The target is a DUF5659 domain-containing protein from Spirochaetia, possibly just one domain of it. The site combines a strand near the N-terminus, parts of neighbouring strands and a helical face, and the binder is a 114-residue nanobody.

Target sequence: MEERVITTDLYEGAYYLCRGAQLANVAGKKWNGKIACELTFSSPQMAELQISFFKGEALVNLLTFRRMFGQVHALTYKEKRRCQNILKNGGSL

Starting nanobody: QVQLVETGGGLVQPGGSLRLSCTASGFTFDEYTMTWYRQAPGKQRELVAVISSSGSRTNYTDSVRGRFTISRDNTKNMVYLQMNSLKPEDTAVYYCNVRTQVSWGQGTQVTVSS

All structures and binding outcomes here are computed, not measured. Numbering runs sequentially along each chain, without an antibody scheme. Every mutation is in the binder, and each round is compared with the reference, meaning the best design so far.

Round 1 is S52R in CDR2, where the serine only grazes target E3 and A47. One would expect this variant to bind more weakly than the reference. The arginine forms a salt bridge with target E3 and a hydrogen bond to Q50, but the pose shifts. Binder E31 and T33 lose their backbone hydrogen bonds to target R4, and E31 its salt bridge, which probably costs more than the arginine gains.

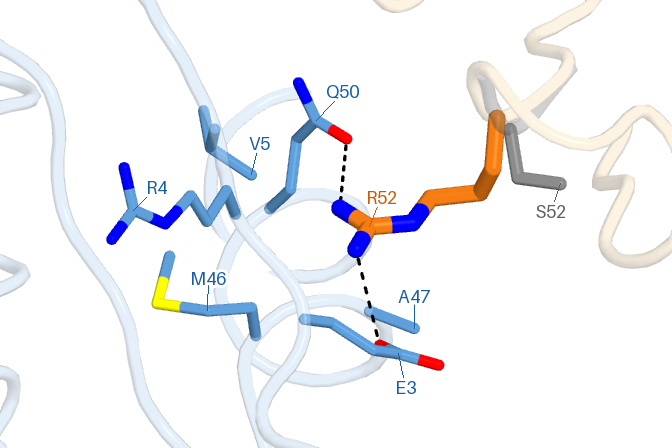
S52R near target E3, M46, A47 and Q50, with the old binder laid onto the new pose, the old side chain gray, the new one orange and target residues blue. The close-ups each come from a single predicted structure, whose polar contacts are dashed; some don't hold up in repeat predictions, and the text doesn't count them.

Round 2 combines Y32F, T33L and T35D in CDR1. Y32 lies against target R4 and I6. T33 contacts target E3, V5, M46 and A47 and hydrogen-bonds to R4 and Q50, while T35 only brushes Q50. After these mutations, the binder is predicted to hold on more loosely than the reference. F32 adds contact with target T40, L33 gives up the bond to Q50, and D35 gains nothing. The lost bond or the new charge could be responsible, but the effects cannot be separated.

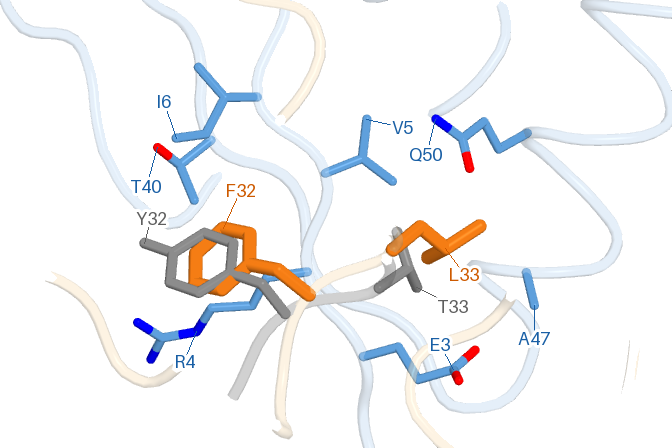
T33L and Y32F with target E3, R4, V5, I6, T40 and Q50.

Round 3 tries E31Y, Y32E and T100R. E31 holds target R4 through its backbone and a salt bridge, Y32 rests on R4 and I6, and T100 in CDR3 hydrogen-bonds to target E38. This set is predicted to underperform the reference. It yields no reliable pose, so there are no new contacts to read. Disturbing both neighbours of target R4 at once is a plausible cause.

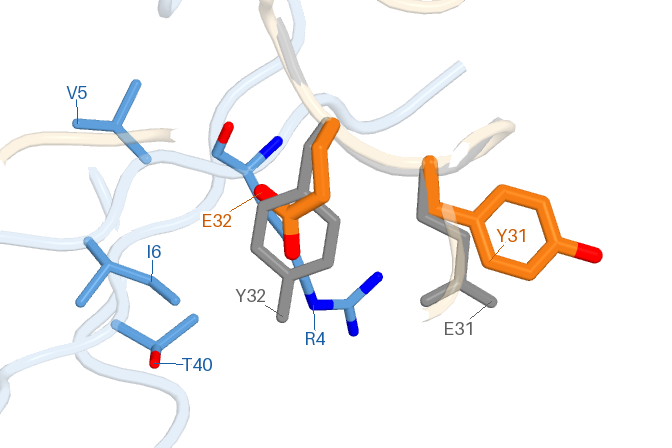
E31Y and Y32E, laid onto the earlier design's pose, near target R4, V5, I6 and T40.

Round 4 makes Y32T alone, replacing the ring that sits against target R4 and I6. The expectation is weaker binding than the reference. Again the complex cannot be placed with confidence. Threonine is probably too short to cover the isoleucine and the aliphatic stem of the arginine as a ring does.

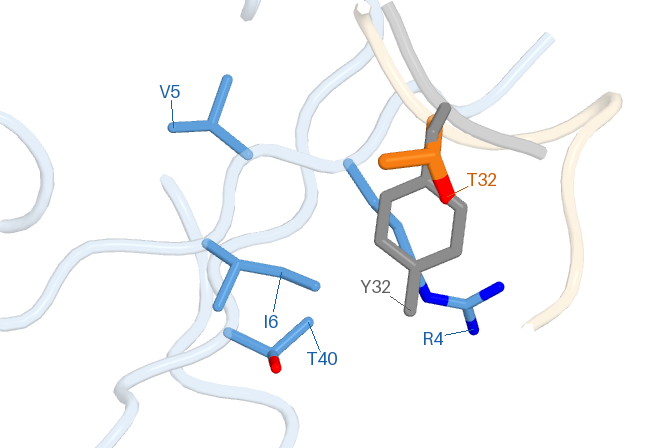
Y32T beside target R4, V5, I6 and T40.

Round 5 is V50A in CDR2, where valine meets target A47 and I51 on the helix. With alanine there, the modelled grip is looser than the reference's. A50 still reaches I51 but no longer A47, and binder T33 loses its hydrogen bond to target Q50. The smaller side chain likely leaves this nonpolar patch underfilled.

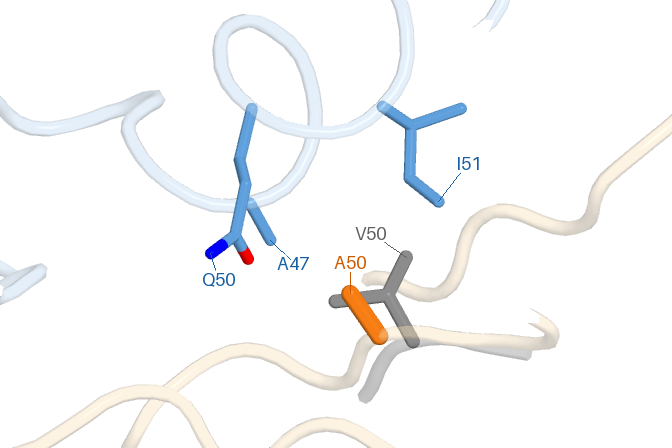
V50A facing target A47, Q50 and I51.

Round 6 is R99G in CDR3. The arginine leans on target I6 and F54 and forms a salt bridge with E12. The mutation is predicted to outperform the reference by a wide margin, and it is carried forward. Glycine itself only skims target I6 and T7, but binder Q101 now contacts target W31 and makes a backbone hydrogen bond to E38. Losing the bulk, or gaining backbone freedom, seems to let the loop settle in a way that outweighs the salt bridge.

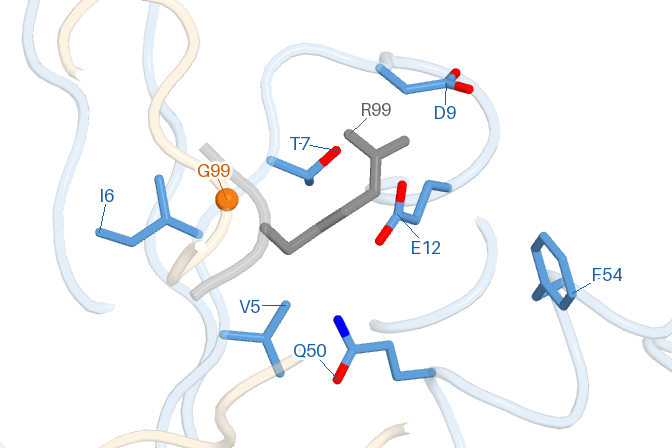
R99G among target I6, T7, E12, Q50 and F54.

Round 7 tests Y32D in the new reference, where the tyrosine still lies on target R4 and I6. One would expect far weaker binding from this variant. No trustworthy pose emerges. Aspartate could in principle pair with R4, but as with threonine, the missing ring probably matters more, and a carboxylate is a poor neighbour for I6.

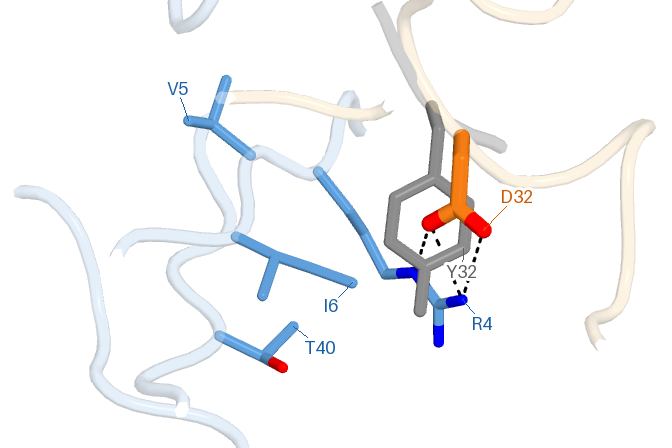
Y32D next to target R4, V5, I6 and T40.

Round 8 is T100N, replacing the threonine that hydrogen-bonds to target E38. Afterwards the binder is predicted to hold on far more tightly than the reference, so N100 stays. It pairs backbone to backbone with target I6 and hydrogen-bonds to T7, E12 and the backbone of T8. Binder Q101 moves from target W31 and E38 to I6, and binder D62 gains a salt bridge with target K55. Asparagine's small amide can both donate and accept hydrogen bonds, which likely suits this polar stretch at the end of the strand.

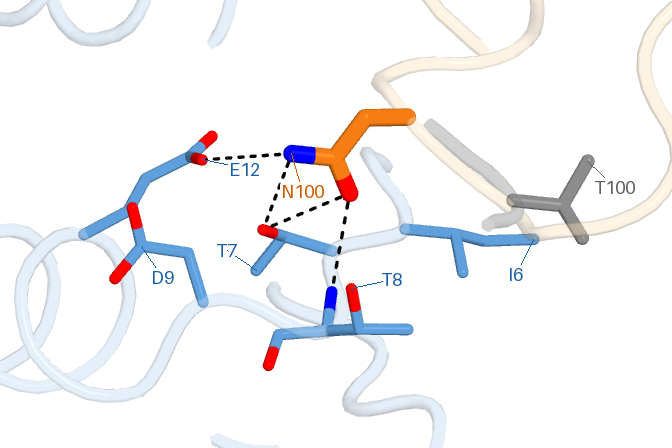
T100N with target I6, T7, T8, D9 and E12, the old binder laid onto the new pose.

Round 9 is T33V. The threonine contacts target E3, M46 and A47, pairs with the R4 backbone and hydrogen-bonds to Q50. In predicted binding the variant about matches the reference, which stays as it is. Valine keeps the backbone pairing and adds target V5. It cannot hydrogen-bond to target Q50, but binder Y37 now does, while N100 loses its bonds to target T7 and T8. The gains and losses apparently cancel.

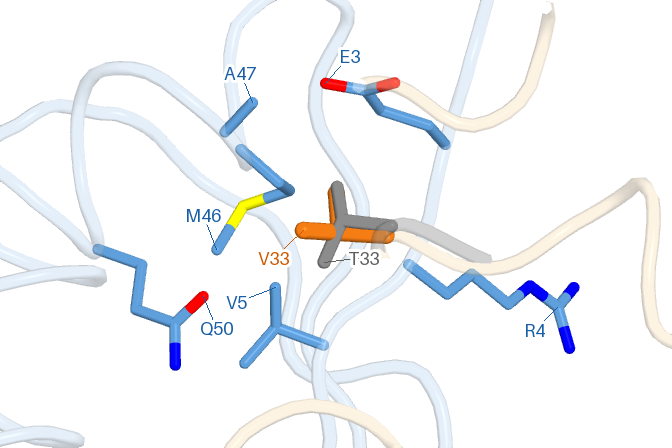
T33V amid target E3, R4, V5, M46, A47 and Q50.

Round 10 puts T33V together with G99R and N100S. T33 sits as just described, G99 lightly touches target V5, I6 and Q50, and N100 bonds to I6, T7, T8 and E12. This variant would be expected to bind more weakly than the reference. R99 recovers the salt bridge with target E12, but S100 bonds only to E38, and the backbone pairing with I6 is gone. Since T33V alone is about neutral, the CDR3 mutations are the likelier cause.

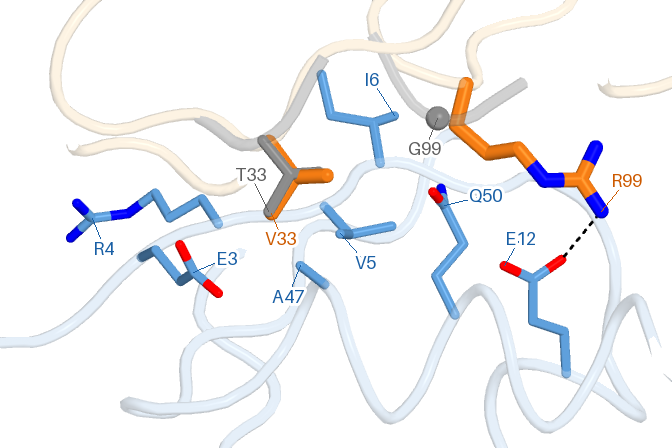
T33V and G99R with target E3, R4, V5, I6, E12 and Q50.

Round 11 combines V50L, N100Y and V102Q. V50 rests on target A47 and I51, N100 has its hydrogen-bond network, and V102 contacts target W31 and makes a backbone bond to E38. With these changes the predicted hold is far looser than the reference's. L50 adds contact with target Q50, but Y100 keeps only the backbone pairing with I6, and Q102 hardly reaches W31. Binder T35 also loses its bond to target Q50. The weakened CDR3 contacts are a reasonable explanation, though no mutation is isolated.

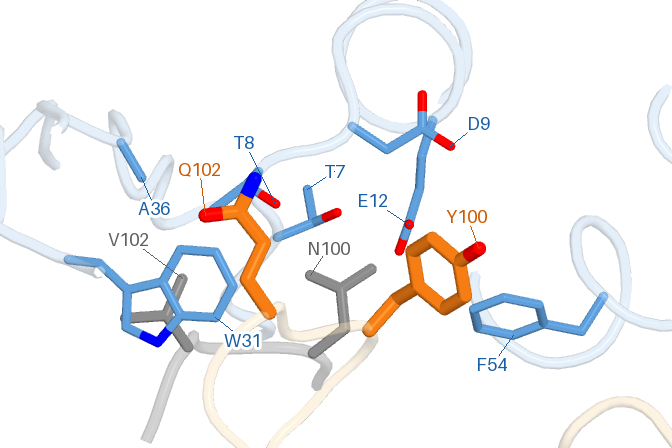
N100Y and V102Q near target T7, T8, E12, W31 and A36.

Round 12 brings T33V, V98E and Q101G. T33 still bonds to target R4 and Q50, and both V98 and Q101 lie against target I6. The set is predicted to outperform the reference, and all three mutations are carried forward. E98 keeps the I6 contact and adds backbone pairing with it, despite sitting near the like charge of target E38. G101 makes only glancing contact. As in round 9, V33 reaches target V5, binder Y37 bonds to Q50, and N100 loses hydrogen bonds to T7 and T8. Y37 also gains target F54. The added strand pairing may explain the gain, but the credit belongs to the set.

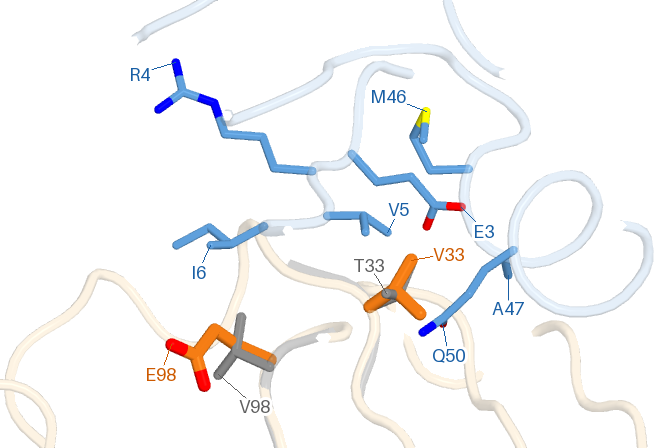
T33V and V98E with target E3, R4, V5, I6, M46 and A47.

Round 13 is G99L, at a glycine whose backbone now hydrogen-bonds to target Q50. One would expect the variant to bind far more weakly than the reference. Leucine touches target I6, but the bond to Q50 disappears, along with binder T35's contact with Q50 and Y37's with Q50 and F54. A side chain here seems to push the binder off the helix.

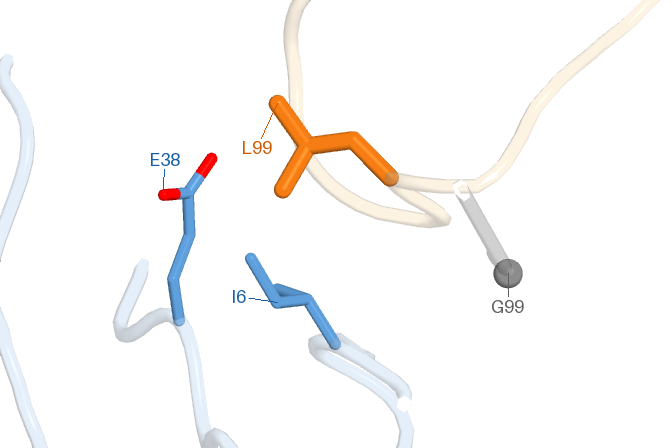
G99L with target I6 and E38, the old binder laid onto the new pose.

Round 14 tries S53R, R57K and G99E. In CDR2, S53 hydrogen-bonds to target E3, and R57 forms salt bridges with E3 and E48 and bonds to the P44 backbone. G99 bonds to target Q50. After these mutations, the binder is computed to hold on far more loosely than the reference. R53 reaches target M1 and the E2 backbone, but K57 retains only E48. E99 bonds to target Q50 yet sits near the like-charged E12, and binder T35 and Y37 lose their bonds to Q50. Crowding at 99 would fit the earlier rounds, though the shorter lysine may contribute too.

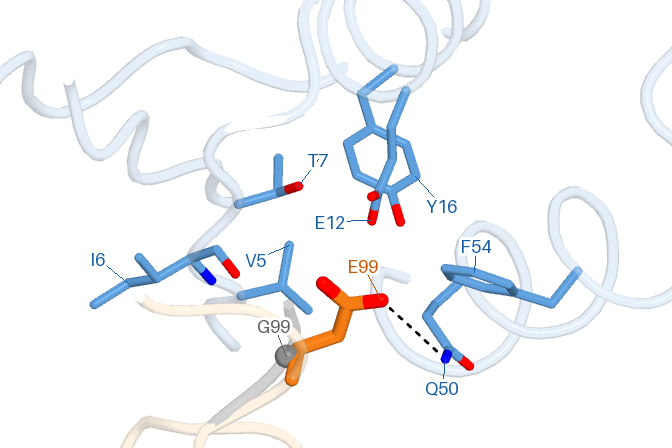
G99E among target V5, I6, E12, Q50 and F54.

Round 15 is V33P. The valine nestles among target E3, V5, M46 and A47 and pairs with the R4 backbone. This mutation is predicted to fall far short of the reference. Proline keeps the same neighbours but has no backbone NH to donate, and the pairing with R4 is lost, which is probably the main cost. Binder R57 also loses its bond to target P44.

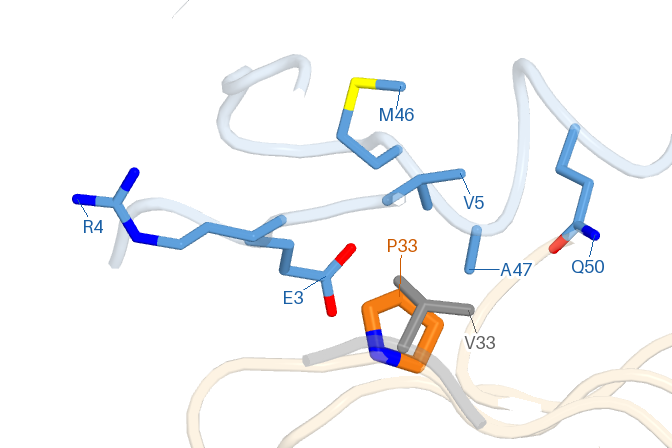
V33P beside target E3, R4, V5, M46 and A47.

Round 16 makes V33E, replacing that same valine between the target's strand and helix. Far weaker binding than the reference is expected. Glutamate preserves the pairing with target R4 and even bonds to the A47 backbone, but binder T35 and G99 lose interactions with target Q50, and N100 loses F54. Placing a charge against V5, M46 and A47, near the acidic E3, is the likely penalty.

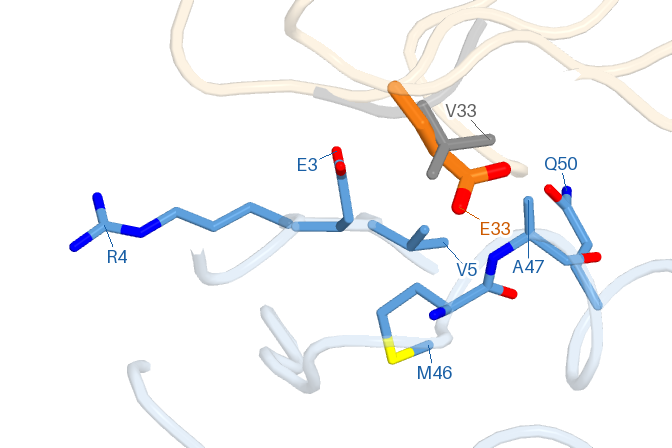
V33E with target E3, R4, V5, M46, A47 and Q50.

The best design overall comes from round 12 and carries T33V, V98E, R99G, T100N and Q101G. It is predicted to bind far better than the starting nanobody, with a confidently modelled interface.

Final sequence: QVQLVETGGGLVQPGGSLRLSCTASGFTFDEYVMTWYRQAPGKQRELVAVISSSGSRTNYTDSVRGRFTISRDNTKNMVYLQMNSLKPEDTAVYYCNEGNGVSWGQGTQVTVSS

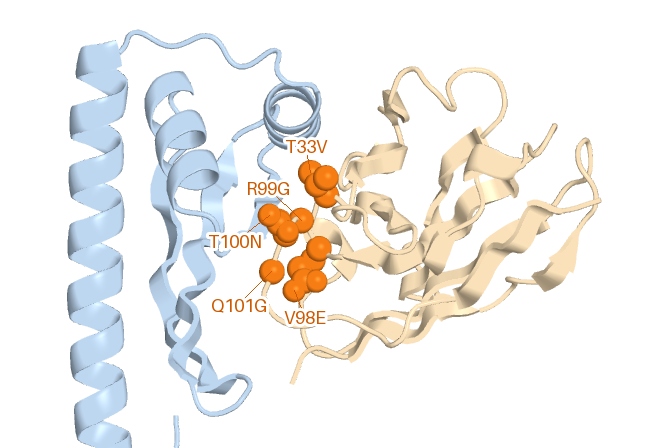
The whole final complex, with the target pale blue, the binder pale orange and the side chains that differ from the start as orange spheres.

The predictions favor a binder that pairs its backbone with the target's N-terminal strand, using positions 31 and 33 for R4, and 98 and 100 for I6. Around that pairing they favor an aromatic ring at binder 32 and a small, uncharged, branched residue at 33, either valine or threonine. In CDR3 they favor glycine at 99 and asparagine at 100, within reach of target E12. E98 and G101 are supported only as part of a set.

On the helix, the favored design has binder V50 and L47 covering target I51, with T35 and Y37 hydrogen-bonding to Q50. At the edges, binder V102 lies on target W31, while E31, R57 and D62 pair with target R4, E3/E48 and K55 respectively, though none of these is tested alone. The predictions argue against small polar or acidic residues at binder 32, proline or glutamate at 33, alanine at 50, arginine at 52 and bulky side chains at 99. On this target, a new salt bridge is not predicted to pay if it disturbs the backbone pairing.